# Mutating a nanobody against an AraC family regulator

This site poses a problem of mixed chemistry. On the target, an AraC family transcriptional regulator from a Betaproteobacteria bacterium, a helical stretch places glycine, leucine and phenylalanine near acidic side chains, with tyrosines and proline-containing loops close by. A binder has to cover the greasy parts without burying polar groups that then have no partner.

The binder was a 124-residue nanobody (VHH), and each round tested one mutation against the best design so far, the current lead. All structures and outcomes were computed, and none was confirmed by experiment.

Target sequence: MSAITIETVHVKERPILCIRHIGPYQGIGLAFTALEDELAQLGIKAEAMLALYHDNPAVTPQASLRSDAAAQVCENHHIATQRLTADRIAAGRFARWIHKGPYSGLHTTWQAGYQAMHQLGLQSKGICYEEYLNDPCHTAPEDLMTAIYQQIE

Starting nanobody: QVQLVESGGGLVQTGDSLRLSCAASGRTDSIYAMGWFRQAPGKERELVAAIFWSIPITYYADFAKGRFTISRDNAKNMLYLRMSSLKPEDTAVYYCAARDVPFSVTAGRYYAYWGQGTQVTVSS

Here is the predicted structure of the unmutated complex.
Amino acid sequence: MSAITIETVHVKERPILCIRHIGPYQGIGLAFTALEDELAQLGIKAEAMLALYHDNPAVTPQASLRSDAAAQVCENHHIATQRLTADRIAAGRFARWIHKGPYSGLHTTWQAGYQAMHQLGLQSKGICYEEYLNDPCHTAPEDLMTAIYQQIE
Amino acid sequence: QVQLVESGGGLVQTGDSLRLSCAASGRTDSIYAMGWFRQAPGKERELVAAIFWSIPITYYADFAKGRFTISRDNAKNMLYLRMSSLKPEDTAVYYCAARDVPFSVTAGRYYAYWGQGTQVTVSS
């Protein structure tokens, strides 16, 4: 089993624009389609692309799962359209670990991270999300890097 | 690597139906979604339809809704496009494409793997 290195980090508030996806988390590409279209129409360049996950698949039916496709934007953007929601990821302490490799492996890395958190006595609280650290269009799948964040305070 | 091979193109008449097939091989366990794109002469390549590989969710371009059906057979690693009520404006090279990332399904830049294309010509 691969060891997961958990880093405890303080994360500042992250202003976001997001589109909600309802359904199996694997379908979040539909929300990213709408998000990317809206950002292009508005001429907004994202500082980071994120996926927020709000429900536990073990206890929530697949059709009811809530996730957000999200773009971190500059502070003070007051942009809301019929499809975009302006929101924020609150400042706080997070457990952070890195997934290296194809996005198809993210599920396994999420599970390994929660196992490592449990062994370290860190308790999940609040929100969790992933941040895509490099460009999939210019990065080999084996070299893709995704940061996983779980709030702990 | 994923390799994709299309088949089923050809010359048909307005109103006809046609079924395109795409065989996927190689490292298919990483596929997040597959899609069909088309490119008519002088036009940019555009998504026709996409299907998620592990869940029963599809996406259709507006021009395809009601006329085209995307489907898959995961056991055989096959992707299909059934096109009905074909029109001359559907004339294009049709490409099978696959992606291993979860972002916009309409953006061709996210599809890392492409077939060679199959010509569909719809005569008046």

Numbering runs sequentially along each chain, not by an antibody scheme. Mutations are always in the nanobody.

## Round 1: I55→S

I55→S appeared strongly detrimental to predicted binding. I55, in CDR2, had rested against P24 and Q26 in a target loop, and with serine there the model could no longer place the nanobody reliably. Isoleucine can cover a proline ring and the methylenes of glutamine, which serine is probably too short and polar to do. The starting design remained the lead.

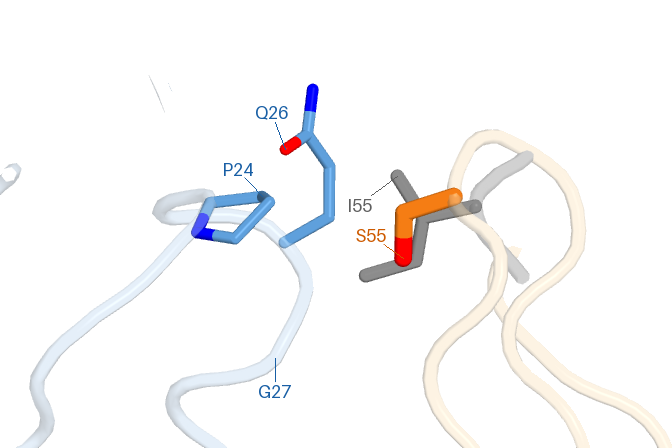
I55→S near target P24, Q26 and G27, with the old side chain in gray, the new one in orange and target residues in blue. Throughout, dashed lines are the polar contacts of just the one model drawn; the text goes by what most predictions agree on, which may be fewer bonds.

## Round 2: I57→S

Given I57→S, the model expected improved binding. I57, also in CDR2, had leaned on target L30, which serine only grazed. Meanwhile the nanobody's Y59 picked up a contact with target T33. Shrinking a hydrophobic contact is not an obvious way to gain, but the smaller residue may have let its neighbors settle better against the helix. The variant became the current lead.

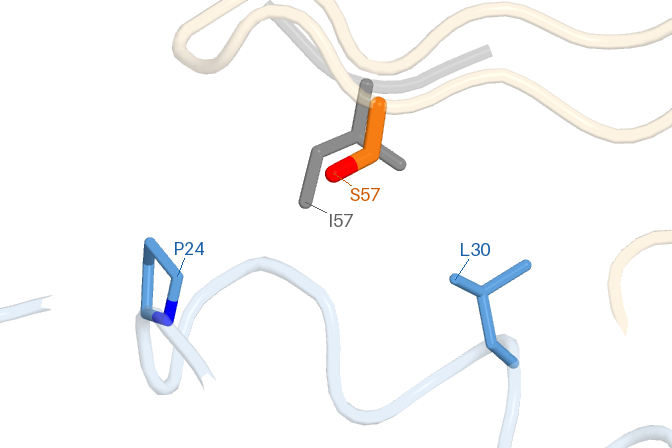
I57→S shown with target P24 and L30.

## Round 3: S54→L

S54→L versus the current lead gave a large predicted advantage to the lead. S54 in CDR2 had only brushed target Q26. Leucine made no consistent contact with the target, and the nanobody's Y59 lost touch with target T33. The extra hydrocarbon apparently found nothing to cover and may have disturbed the loop beside I55, so serine stayed.

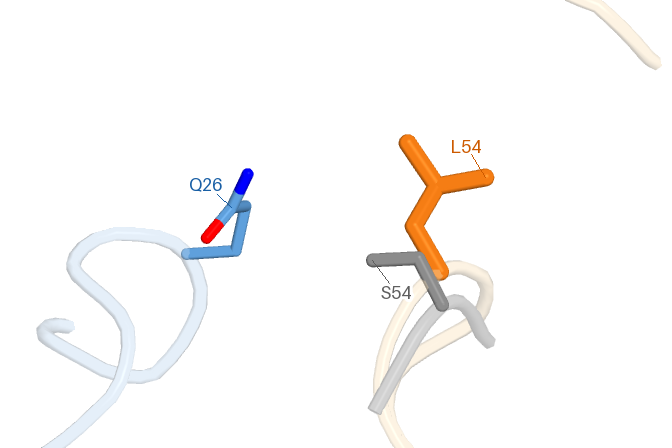
S54→L shown with target Q26.

## Round 4: V105→E

The V105→E mutant was predicted to bind far more weakly than the current lead. V105 in CDR3 had fitted against target G29 and T33, with its backbone hydrogen-bonded to T33. The glutamate variant had no dependable docking position. A helical glycine leaves a shallow surface that suits a compact nonpolar group, whereas glutamate is longer and costly to strip of water. The mutation was dropped.

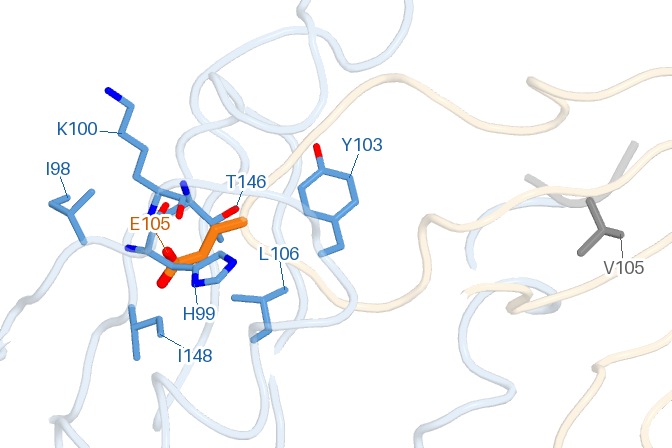
V105→E, with the variant laid onto the earlier design's pose and target I98, H99, K100, Y103, L106, T146 and I148 drawn.

## Round 5: S104→K

In the presence of S104→K, modelled binding was greatly diminished. The nanobody's S104, in CDR3, had sat against target T33 and E36 and made a backbone hydrogen bond to E36. With lysine, the model could not settle on a complex. A positive charge near target E36 and D37 looks attractive on paper, but there was probably no room for so long a side chain this close to the helix. Serine was retained.

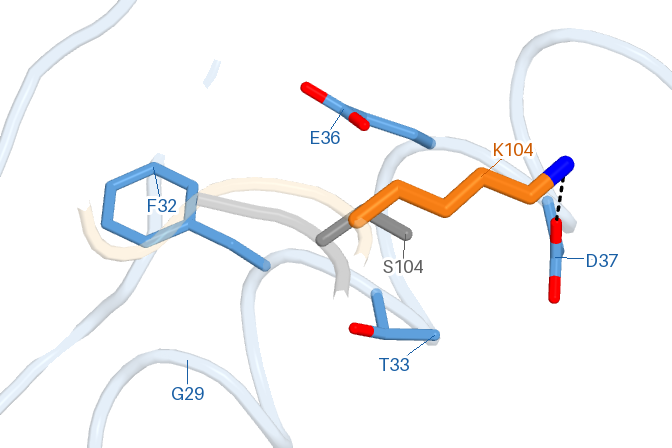
S104→K shown with target G29, F32, T33, E36 and D37.

## Round 6: Y110→F

The Y110→F variant showed a large loss of predicted affinity. Y110 in CDR3 had hydrogen-bonded to target E36 while lying against E36, P136 and C137. Phenylalanine kept the P136 and C137 contacts but let go of E36. The nanobody also lost the S104 backbone bond to E36 and the Y59 contact with target T33.

The two residues differ only by a hydroxyl, which suggests that this group helped hold CDR3 in register on E36. The lead kept its tyrosine.

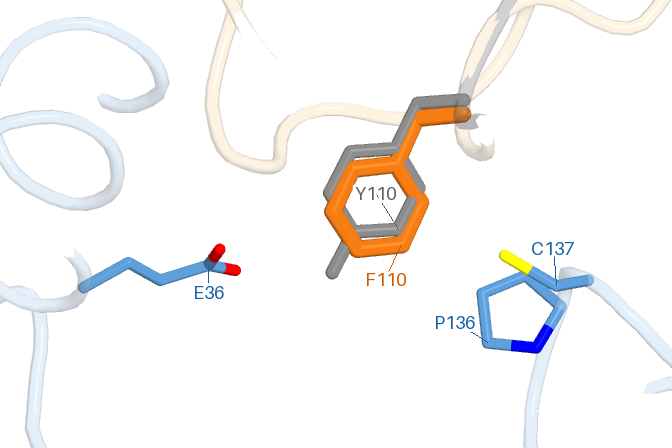
Y110→F shown with target E36, P136 and C137.

## Round 7: T106→S

T106→S appeared inconsequential for predicted binding. T106 in CDR3 had pressed against target T33, whereas serine only skimmed T33 and D37. Threonine's methyl group seemed to contribute little, so either small hydroxyl-bearing residue could serve. With no gain, the lead was unchanged.

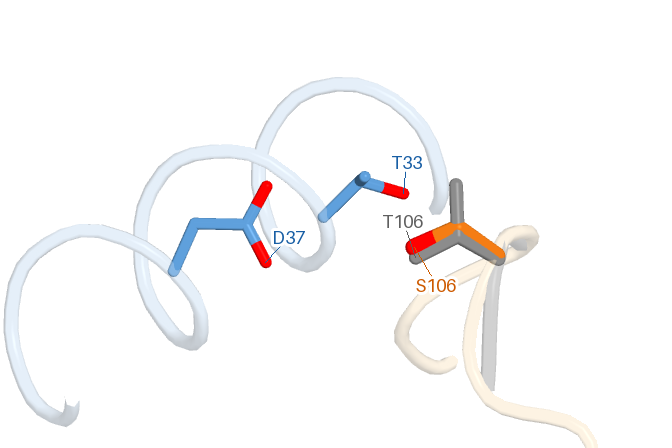
T106→S shown with target T33 and D37.

## Round 8: D100→T

Given D100→T, the model expected weaker binding. D100 in CDR3 had made only glancing contact with target Y103, and threonine did the same, so the contacts did not explain the drop. Aspartate often stabilizes loops through local hydrogen bonds or charge pairs, and it may have done so here. It stayed in place.

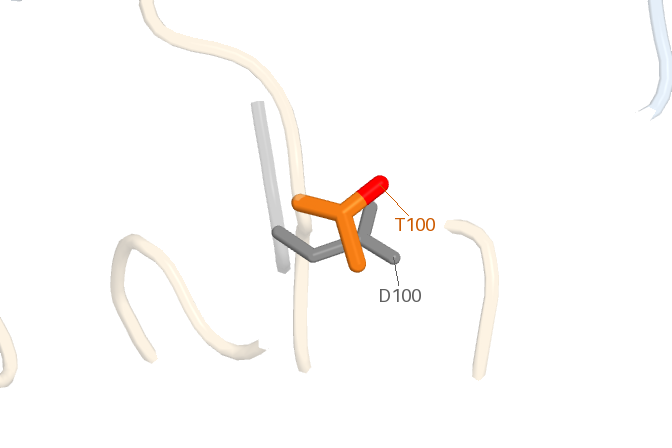
D100→T, with no target residue close enough to be drawn.

## Round 9: I55→T

Set against the current lead, I55→T was at a large predicted disadvantage. The CDR2 isoleucine had covered target P24 and Q26, and the threonine variant could not be positioned with any certainty. Threonine keeps isoleucine's β-branch but is shorter and polar. Together with round 1, this suggested that the position needs hydrophobic bulk and that branching alone is not enough. I55 was kept.

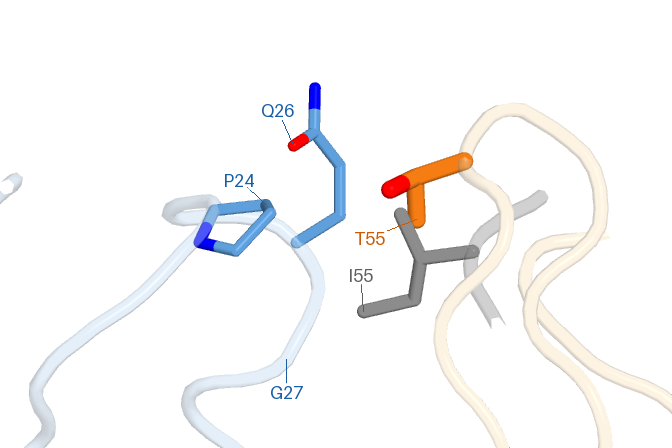
I55→T shown with target P24, Q26 and G27.

## Round 10: V101→N

The V101→N mutant was predicted to bind more tightly than the current lead. Valine at this CDR3 position had rested on target Y103, and asparagine did too. The only other change was that the nanobody's Y59 lost its contact with target T33, so that contact was evidently not required for a good prediction.

The contacts offered no clear reason for the gain. A flat amide can lie against an aromatic ring while tolerating water better than valine, which may have helped. The new lead carried I57→S/V101→N.

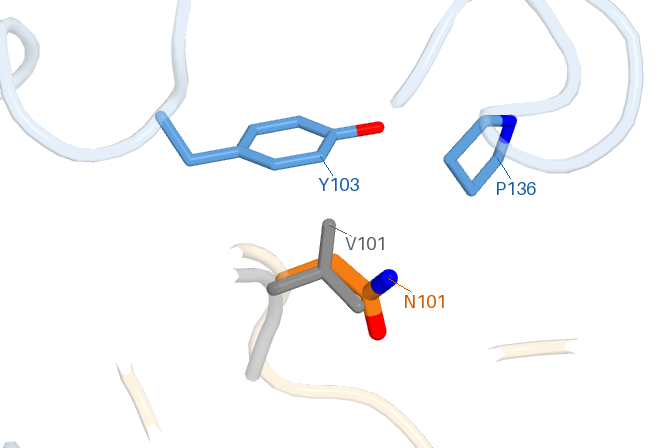
V101→N shown with target Y103 and P136.

## Round 11: S54→L

With S54→L, now on the lead containing N101, predicted binding was sharply reduced. As before, the CDR2 serine had lightly touched target Q26, and leucine found no lasting partner. This time there was no Y59 contact with target T33 to lose, which pointed toward the substitution itself, perhaps through its effect on loop shape. Serine again stayed.

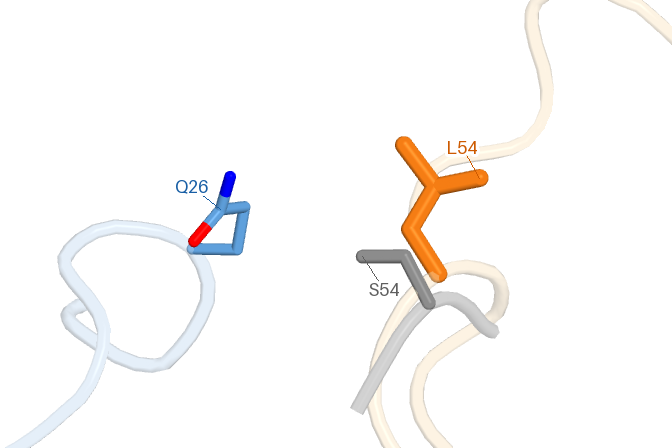
S54→L shown with target Q26.

## Round 12: D100→T

D100→T, this time beside N101, gave a large loss of predicted affinity. D100 had been at the fringe of target Y103 and P141, and threonine kept only the faint Y103 contact. That seems too small a change to explain a penalty steeper than in round 8. A role for aspartate in shaping CDR3 would fit both results, though it remains an inference. The mutation was discarded.

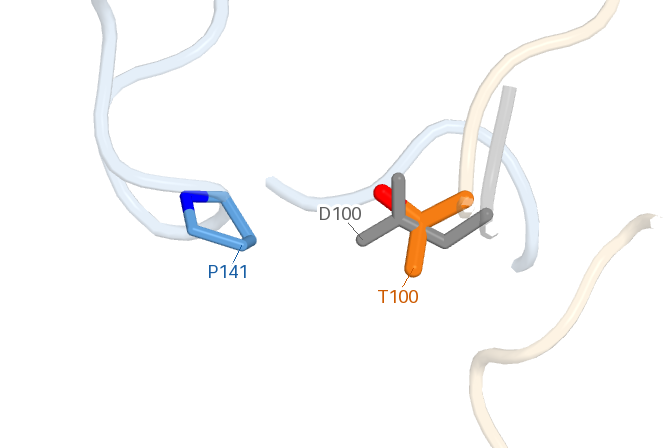
D100→T shown with target P141.

## Round 13: R99→G

R99→G appeared detrimental to modelled binding. Neither arginine nor glycine at this CDR3 position touched the target consistently, yet the surrounding interface shifted. Nanobody Y32, N101 and P102 gained contacts with target G29, P136 and F32, respectively. Nanobody Y59, P102 and S104 lost theirs with target L30, Y103 and T33.

Arginine probably supported the loop from behind, and flexible glycine may have let it slip into a poorer fit. R99 was retained.

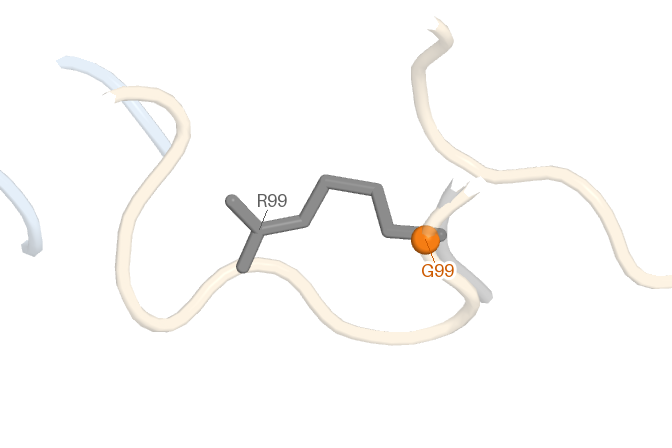
R99→G, with no target residue near enough to be drawn.

## Round 14: F52→Y

Given F52→Y, the model expected much weaker binding. F52 in CDR2 had nestled against target Q26, G27, G29 and L30, and the tyrosine variant yielded no trustworthy arrangement. Glycines let a ring come very close to the backbone, so an added hydroxyl may have clashed or been buried without a partner. Phenylalanine stayed.

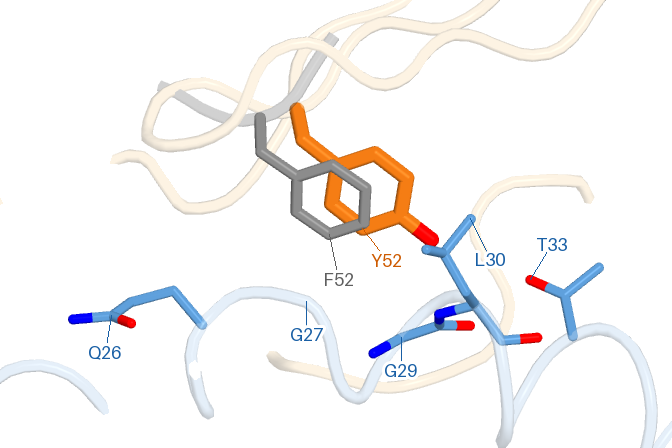
F52→Y shown with target Q26, G27, G29, L30 and T33.

## Round 15: R109→I

Between R109→I and the current lead, the prediction heavily favored the lead. R109 in CDR3 had formed a salt bridge with target E36 and lain against C137. With isoleucine, the binding mode became uncertain. Isoleucine has neither the charge nor the reach of arginine, and losing a partner for E36 was the likely cost, as in round 6. The arginine was kept.

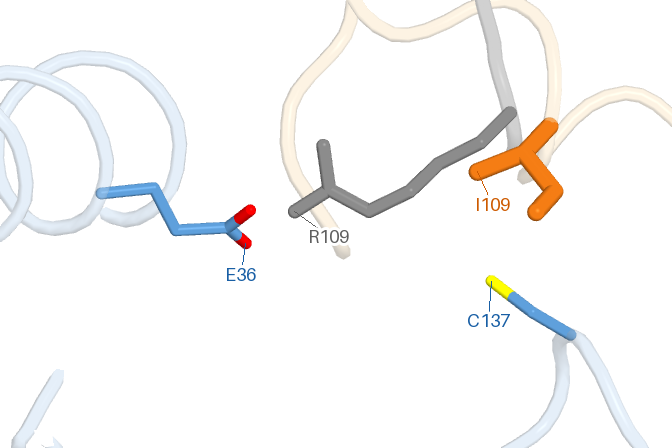
R109→I shown with target E36 and C137.

## Round 16: V105→H

The V105→H mutant was expected to bind far less well than the current lead. Valine's fit against target G29 and T33, with its backbone bond to T33, gave way to a complex the model could not resolve. Histidine and the glutamate of round 4 are both larger and more polar than valine, so size, polarity or both could be responsible. V105 remained.

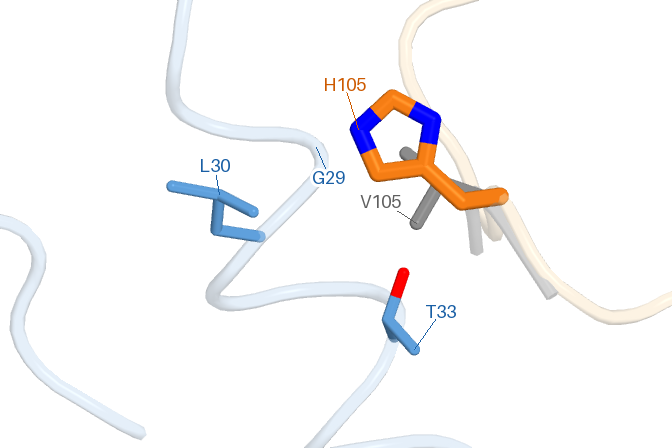
V105→H shown with target G29, L30 and T33.

## Round 17: Y32→D

In the presence of Y32→D, predicted binding was enhanced. Y32 in CDR1 had hydrogen-bonded to the backbone of target Q26 and G29 and rested against Q26, whereas aspartate merely grazed Q26. The contacts did not account for the gain, since the variant gave up hydrogen bonds. Removing a bulky ring may have eased the fit of the other loops. This variant became the lead.

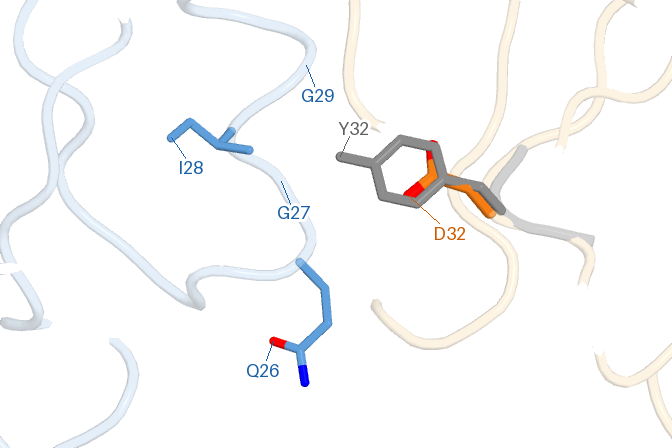
Y32→D shown with target Q26, G27, I28 and G29.

## The final design

The best design overall carried Y32→D/I57→S/V101→N. It was predicted to bind far better than the starting nanobody, with a confidently modelled interface.

Final nanobody: QVQLVESGGGLVQTGDSLRLSCAASGRTDSIDAMGWFRQAPGKERELVAAIFWSIPSTYYADFAKGRFTISRDNAKNMLYLRMSSLKPEDTAVYYCAARDNPFSVTAGRYYAYWGQGTQVTVSS

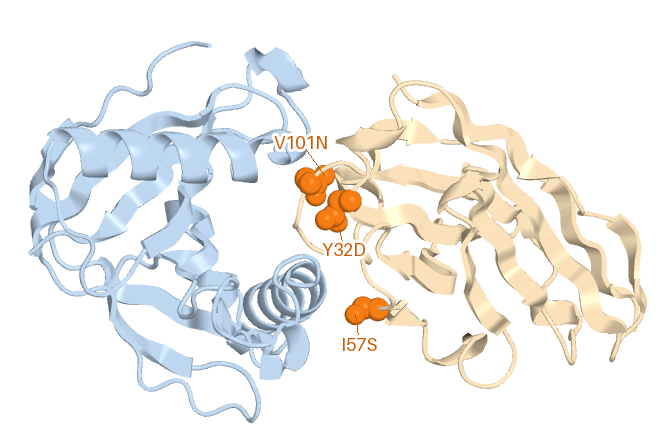
The whole final complex, with the target in pale blue, the nanobody in pale orange and the side chains that differ from the start as orange spheres.

## What this target wants from a binder

The predictions favor close nonpolar coverage of the target from P24 to T33. On the nanobody, that means phenylalanine at 52 against target Q26, G27, G29 and L30, hydrophobic bulk at 55 over P24 and Q26, and a compact valine at 105 against G29 and T33.

They also favor satisfying target E36 from several directions: a salt bridge from nanobody R109, a hydrogen bond from the Y110 hydroxyl, and a backbone bond from a small residue at 104. Nanobody F103 contacted target F32, Y103, Y132 and P136, with P102 also on Y103 and Y132, and Y59 lay on target L30. Those three nanobody positions were never mutated, so their importance is inferred from contacts alone.

Elsewhere on the nanobody, the predictions prefer the smaller, polar D32 and S57, along with asparagine at 101, and accept serine or threonine at 106. They argue against small polar residues at 55, an added hydroxyl at 52, large polar side chains at 104 or 105, and removing a partner of target E36. They also favor keeping nanobody S54, R99 and D100, which made little or no contact with the target but may hold the binding loops in shape.